The target is a bacterial DUF6129 domain-containing protein.

Target sequence, possibly one domain of the protein: MITTNQVNAIAAEIEALGVDESTISVLRQQYQSIHFTYCMDDDLPNNTPVIEHKDFNLYLVDGREHCLCLTNDYEAATGIVVAEVIAD

Starting nanobody, numbered sequentially along the chain: QVQLVESGGGLVQPGGSLRLSCVASGFTGEWLGHNWFRQAPGKEREFVAGVHGGGGSTYYADSVKGRFTVSRDDAKNTVYLQMNSLKPEDTGVYYCKRIEWDSPGSLWGQGTQVTVSS

The predicted pose of the binder on its target:
């Protein structure tokens, strides 16, 4: 399960470290029960993030039982997508 | 190591059909999405259509809804784009991009040219 406190802490850490592969590696070590993946935000059309930021958005993923579905249900969530936002 | 290869492009008349293929190799895990993009000369690359990894739901840009269909064959690690009722404005290089569940995230394919002209 993923909590709102975890999501907020993760967002703050990404803001401090930047949106890149080294940051994802740090998050994976700190939150071993959460699966992290990275993409461009343009890769996720028509989805609602749980964290909106000028440089990135965060999305929750339900990866239980081969679902791999975007979700806003924190109790169902097992993963986080860090989606990089490229400003206009 | 990870590669996406598009194929199936060509020259067709308006109203015609083509089926594009995107074959993925080097992938060993699950994926969140597999998307098609296109780029016309002098324009930015734009989203066309895609399919989610879980549940297999498909999604489309408004400009292609009702004309294009995405499908998948997981045994061949391939995603298809069936394009019907093609119009000159559909002309461009079509690319696929897969969002992997594991890093390094996603990669673009090399592209396949689609030309719709009378």
């Amino acid at each position: 399960m993923i909590t709102t406190n975890q999501v907020n802490a993760i967002a703050a850490e990404i803001e401090a470290l930047g949106v890149d592969e080294s940051t994802i590696s740090v998050l994976r070590q700190q939150y071993q029960s959460i699966h992290f993946t990275y993409c461009m935000d343009d890769d996720l059309p028509n989805n609602t993030p749980v964290i909106e930021h000028k440089d990135f958005n965060l999305y929750l993923v339900d990866g239980r039982e081969h679902c791999l579905c975007l979700t806003n249900d924190y109790e169902a969530a097992t993963g986080i997508v860090v989606a990089e936002v490229i400003a206009d | 190591q990870v590669q996406l290869v598009e194929s199936g492009g060509g020259l067709v008349q308006p109203g015609g059909s083509l089926r594009l293929s995107c074959v993925a190799s080097g992938f060993t895990g699950e994926w969140l999405g597999h998307n098609w993009f296109r780029q016309a000369p002098g324009k930015e690359r734009e989203f066309v259509a895609g399919v989610h990894g879980g549940g297999g739901s498909t999604y489309y840009a408004d400009s292609v809804k009702g004309r294009f269909t995405v499908s998948r064959d997981d045994a061949k690690n391939t995603v298809y784009l069936q394009m019907n009722s093609l119009k000159p404005e559909d002309t461009g290089v079509y690319y696929c991009k897969r969002i992997e569940w594991d890093s390094p995230g996603s990669l673009w394919g090399q592209g396949t040219q689609v030309t719709v002209s009378s």

All structures here are models, so every effect on binding is a prediction and not a measurement.

## Variant 1: I99V and P104S

Together, I99V and P104S in the binder's CDR3 are expected to enhance affinity. V99 keeps isoleucine's contacts with target C39 and D43. Where proline only grazed target E21, S104 rests against it and hydrogen-bonds to target R28. Binder D102 and S103 gain backbone hydrogen bonds to R28, and S103 pairs with the backbone of target Y38, though binder W101 loses its packing against target T37. The added hydrogen bonding plausibly outweighs that loss. This variant becomes the reference.

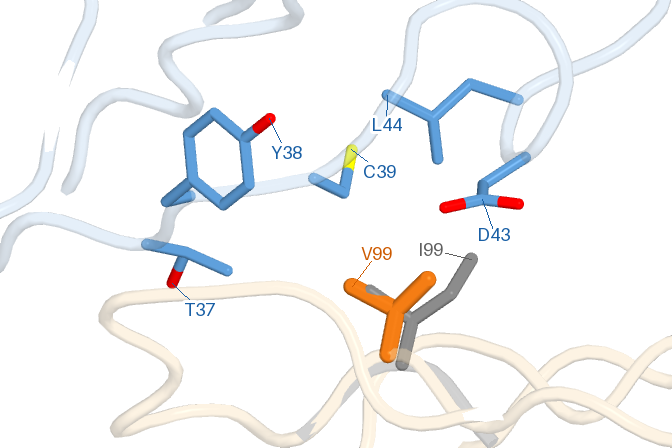
I99V beside target T37, Y38, C39, D43 and L44, with the old side chain gray, the new one orange and the target's residues blue. The close-ups each come from a single predicted structure, whose polar contacts are dashed; the text goes by what most predictions agree on, which may be fewer bonds.

## Variant 2: N35Y and G54V

Combining N35Y in CDR1 with G54V in CDR2 is predicted to be severely damaging. In the reference, N35 hydrogen-bonds to the backbone of target D43, and G54 to that of target L68. The variant cannot be placed reliably on the target. Either larger side chain might crowd its site, and neither is kept.

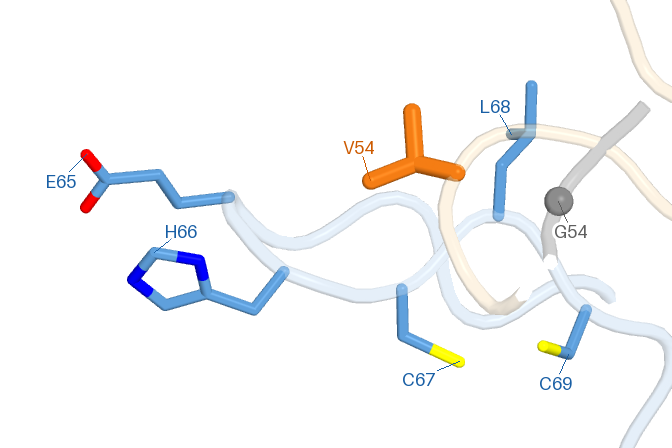
G54V near target E65, H66, C67, L68 and C69.

## Variant 3: G33A and G54S

The calculation favors G33A in CDR1 paired with G54S in CDR2. A33 brushes target D43, where glycine had no consistent contact, and S54 trades a backbone hydrogen bond with target L68 for packing against it. Replacing glycines may also steady the loops. Both edits enter the reference.

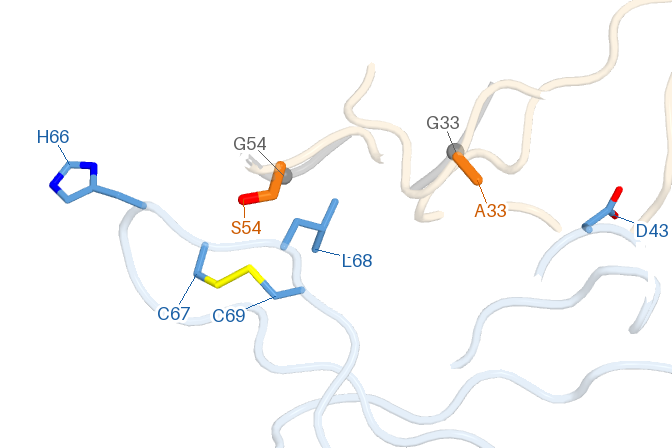
G54S and G33A with target D43, H66, C67, L68 and C69.

## Variant 4: H34N

H34N in CDR1 is predicted to leave binding essentially unchanged. Neither side chain makes a lasting contact with the target, which fits the neutral result. The reference keeps H34.

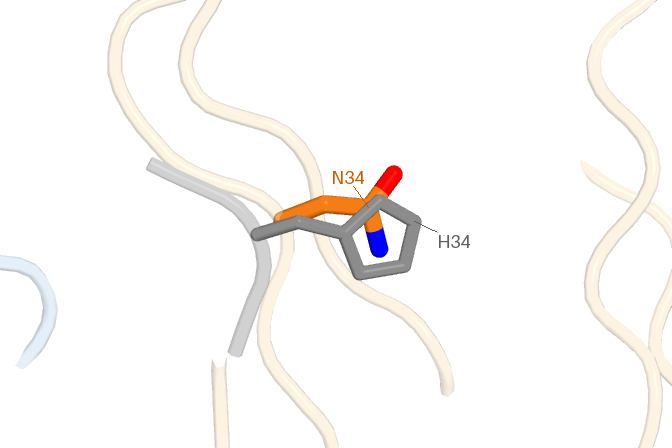
H34N, with no target residue close enough to draw.

## Variant 5: S54Y

S54Y is predicted to be tolerated, with no clear gain. The tyrosine lies against target H66 and C67, whereas serine met L68. There appears to be room for a ring here, but it only exchanges one contact surface for another. S54 stays.

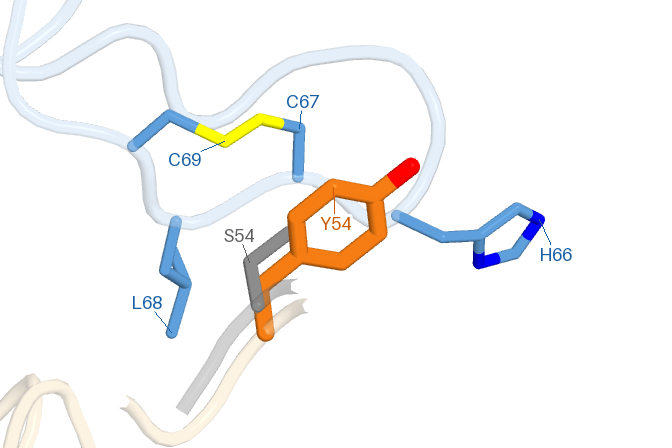
S54Y beside target H66, C67, L68 and C69.

## Variant 6: E30F and S104T

E30F in CDR1, made with S104T in CDR3, is expected to reduce affinity. F30 keeps glutamate's contact with target L68 and also reaches H66, while T104 retains serine's contacts with target E21 and R28. Binder S106 even gains a hydrogen bond to target D43. The contacts do not explain the decline, and both edits are dropped.

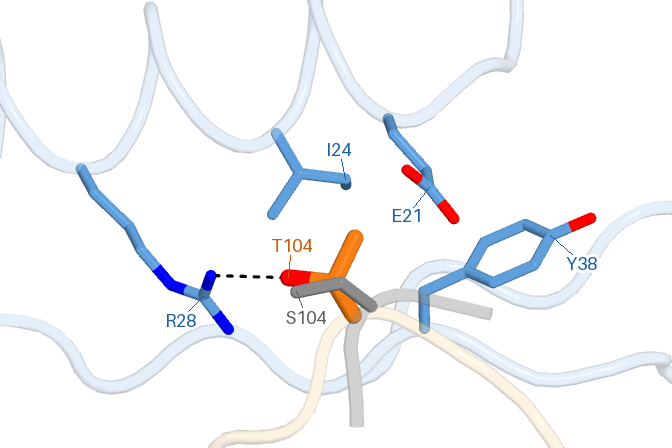
S104T among target E21, I24, R28 and Y38.

## Variant 7: E30P and Y59M

E30P in CDR1 and Y59M in CDR2 are jointly predicted to strengthen binding. P30 has less contact with target L68 than glutamate did, and M59 takes over tyrosine's place against target P45. Binder N35 gains a hydrogen bond to target D43, W101 gains one to target H35, and S54 settles against target C67, while binder L32 leaves target T37. The benefit may be indirect, perhaps from proline restraining CDR1, but the edits are not tested separately. The pair is carried into the reference.

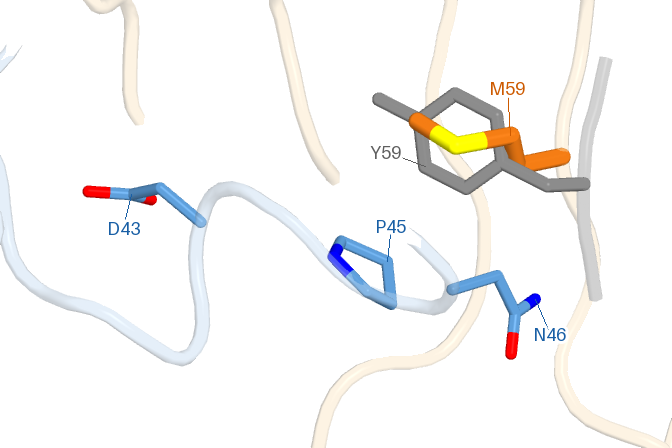
Y59M near target D43, P45 and N46.

## Variant 8: L32W and S103G

The pairing of L32W in CDR1 and S103G in CDR3 is strongly disfavored by the calculation. No dependable bound arrangement emerges. In the reference, L32 sits against target L68, and S103 hydrogen-bonds to target R28 and Y38. Tryptophan may be too large for the leucine's site, while glycine removes a hydroxyl and could loosen CDR3. The reference stands.

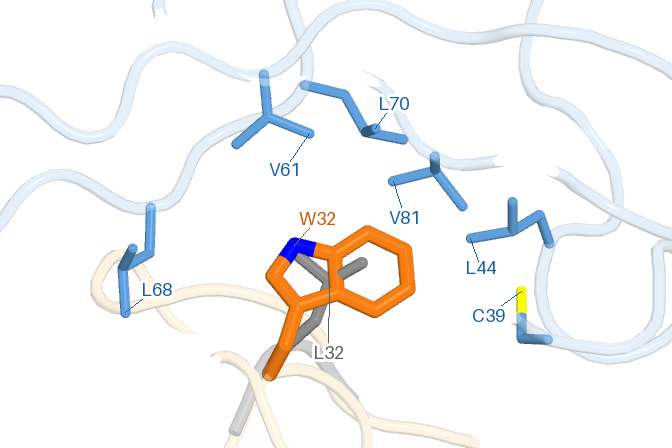
L32W with target C39, L44, V61, L68, L70 and V81.

## Variant 9: S54G and T58I

With S54G and T58I, both in CDR2, predicted affinity stays about level. Serine's hydrogen bond to the target H66 backbone and its packing against C67 and L68 give way to glancing contacts with L68 and C69. Position 58 stays clear of the target, and binder L32 picks up target L70. The serine contacts seem dispensable in this setting, but neither edit is adopted.

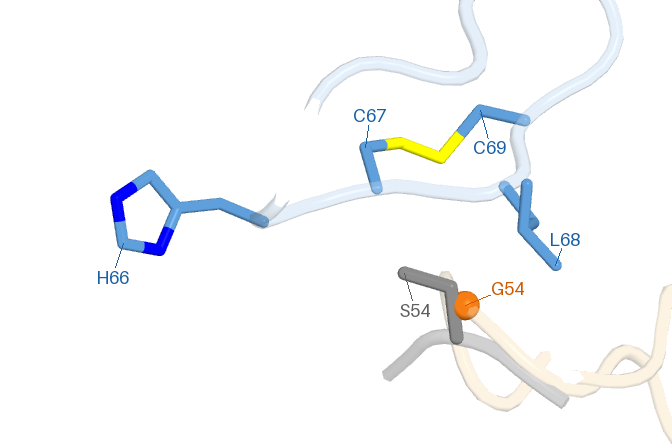
S54G next to target H66, C67, L68 and C69.

## Variant 10: M59Y and S103D

M59Y and S103D together are predicted to weaken binding sharply. Y59 meets target P45 just as methionine does. D103, however, only skims target T37 and Y38, without serine's hydrogen bonds to R28 and Y38. Binder N35 and W101 each lose a hydrogen bond, and binder F37 leaves target D43. A charged carboxylate may fit poorly against the target strand, although its effect is not isolated. Both edits are discarded.

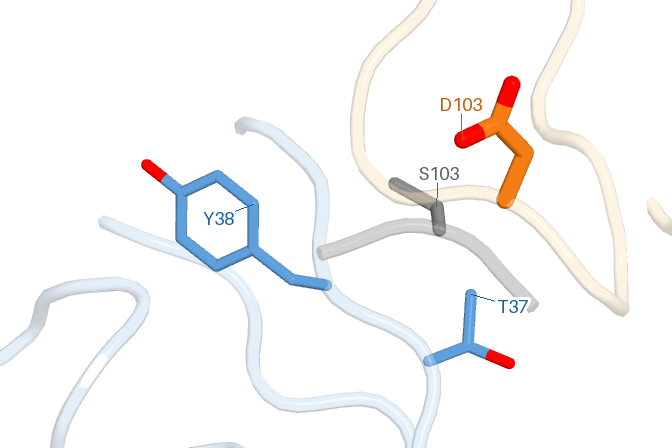
S103D beside target T37 and Y38.

## Variant 11: A33N and W101P

A large drop in affinity is expected from A33N in CDR1 with W101P in CDR3. The modelling finds no trustworthy placement. A33 only brushes target D43 in the reference, but W101 hydrogen-bonds to target H35 and T37 and covers H35, V61, G63 and L68. Proline lacks both the aromatic surface and a backbone NH, a plausible cause, though N33 may contribute. The reference is unchanged.

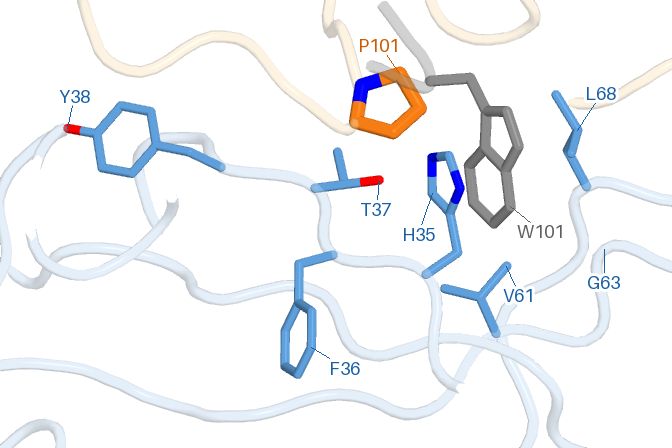
W101P, with the variant laid onto the earlier design's pose, among target H35, F36, T37, Y38, V61, G63 and L68.

## Variant 12: W101F

On its own, W101F is predicted to be damaging. Phenylalanine still contacts target H35 and L68 and keeps the backbone hydrogen bond to T37, but gives up V61, G63 and the hydrogen bonds to H35. Binder L32 moves onto V61, and N35 loses a hydrogen bond to target D43. The site seems to need tryptophan's broader ring and its NH donor, so W101 stays.

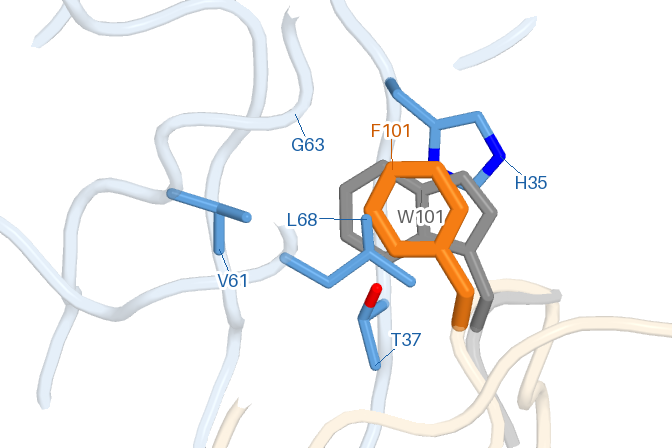
W101F with target H35, T37, V61, G63 and L68.

## Variant 13: W31V

W31V in CDR1 is predicted to be advantageous. Both residues make only marginal contact with target L68, so direct packing does not account for the gain. Binder S54 acquires a backbone hydrogen bond with target C67, suggesting that the smaller side chain lets the neighboring loop sit better. This variant is the new reference.

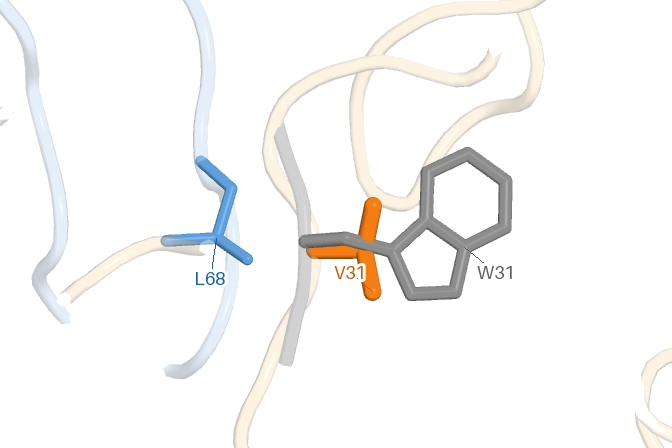
W31V near target L68.

## Variant 14: V99I and D102E

The calculation heavily disfavors V99I combined with D102E in CDR3. I99 keeps valine's contacts with target C39 and D43. E102 loses aspartate's hydrogen bonds to target R28 and H35 and only grazes the latter. Binder N35 and W101 also lose hydrogen bonds, and K97 leaves target M40. Each edit adds just one carbon, which suggests that this loop has little room for adjustment. Neither is retained.

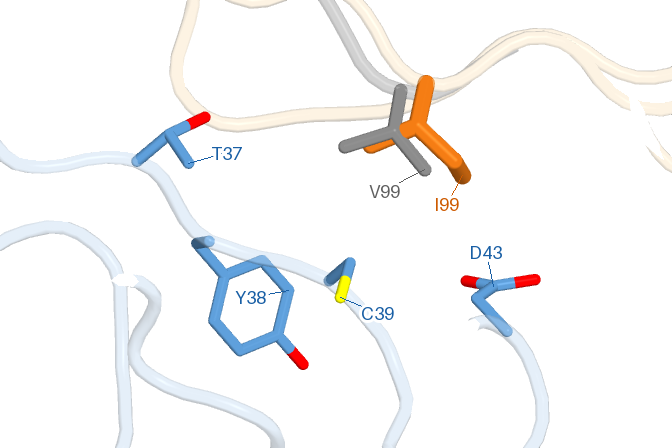
V99I beside target T37, Y38, C39 and D43.

## Variant 15: S54L and K97R

S54L in CDR2 with K97R in CDR3 is expected to have little effect on affinity. L54 loses the serine hydroxyl's hydrogen bonds but keeps the backbone pairing with target C67 and adds contact with L68. R97 preserves the salt bridge to target D43 and the contact with M40, though it and binder F37 no longer pack against D43. The changes appear to balance, and the reference remains as it was.

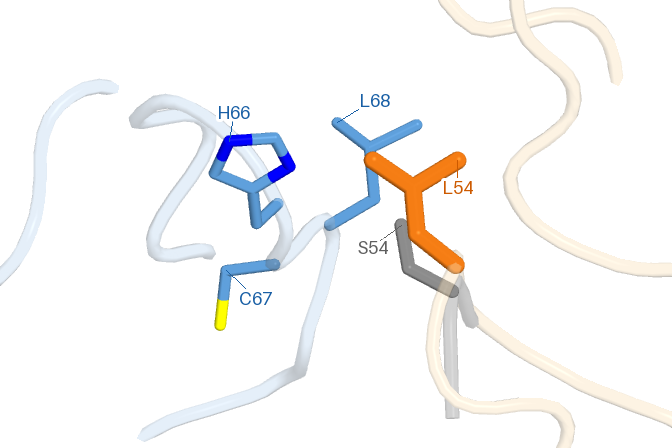
S54L against target H66, C67 and L68.

## Variant 16: L32V and D102N

L32V and D102N, made together, are predicted to weaken binding greatly. The shorter V32 only skims target T37, L68 and L70, where leucine sat firmly against L68. N102 keeps the backbone hydrogen bond to target R28 and finds new ones to F36 and T37, but loses the one to H35. Binder W101 also loses hydrogen bonds to target H35 and T37. Looser packing, the lost charge or both could be responsible, and the edits are set aside.

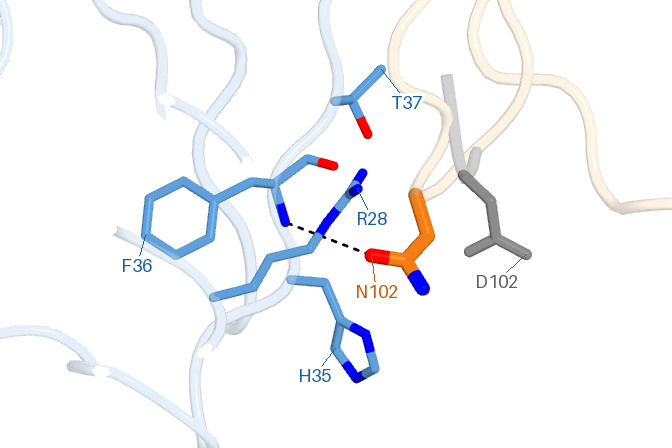
D102N with target R28, H35, F36 and T37.

## Variant 17: H34N

Applied to the present reference, H34N is again predicted to be tolerated without benefit. Position 34 still has no stable contact with the target, and histidine is kept.

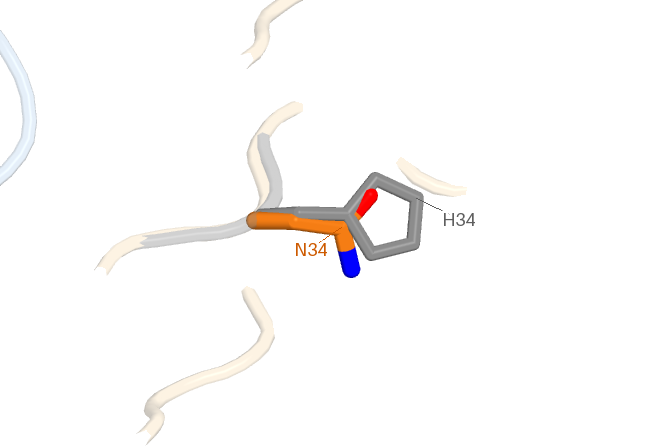
H34N, with no target residue near enough to be shown.

## The resulting design

Variant 13 is the best overall, carrying E30P, W31V, G33A, G54S, Y59M, I99V and P104S. It is predicted to bind far more strongly than the starting nanobody, with a confidently modelled interface.

Final sequence: QVQLVESGGGLVQPGGSLRLSCVASGFTGPVLAHNWFRQAPGKEREFVAGVHGSGGSTMYADSVKGRFTVSRDDAKNTVYLQMNSLKPEDTGVYYCKRVEWDSSGSLWGQGTQVTVSS

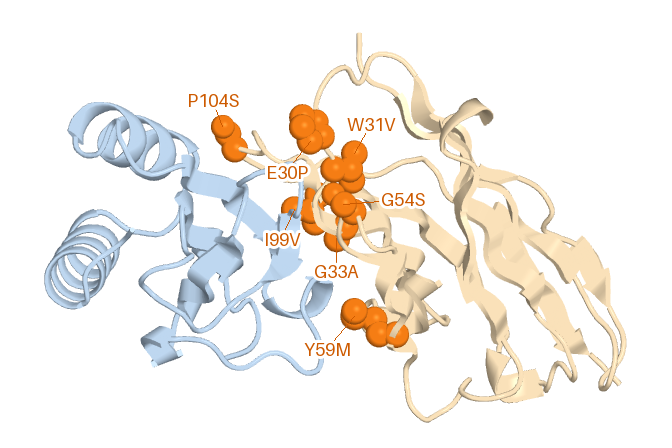
The whole final complex, with the target pale blue, the binder pale orange and side chains that differ from the start as orange spheres.

## What the target wants

The predictions favor a CDR3 that lies along target H35 to Y38 and reaches R28. The clearest preference is tryptophan at binder 101, covering target H35, V61, G63 and L68, where even phenylalanine falls short. The favored continuation is short and polar: D102 hydrogen-bonding to target R28 and H35, S103 to R28 and Y38, and S104 to R28. Every variant that alters 102 or 103 fares much worse in the calculation, although each carries a second edit.

Around target D43, the models favor a positive charge at binder 97, a small polar N35 and a compact hydrophobic V99. Binder H52 also hydrogen-bonds to the D43 backbone, while F37 and W108 cover target M40, and F47 and M59 cover target P45. Of these, H52, F37, W108 and F47 are never varied.

Near target L68, the preferred design has leucine at binder 32 and the compact P30 and V31. Position 54 accommodates glycine, serine, leucine or tyrosine, and H34N makes no predicted difference. The predictions argue against shrinking W101 and, less certainly because the edits come in pairs, against resizing L32, placing a bulky ring at 30 or 35, or disturbing the hydrogen bonds of D102 and S103.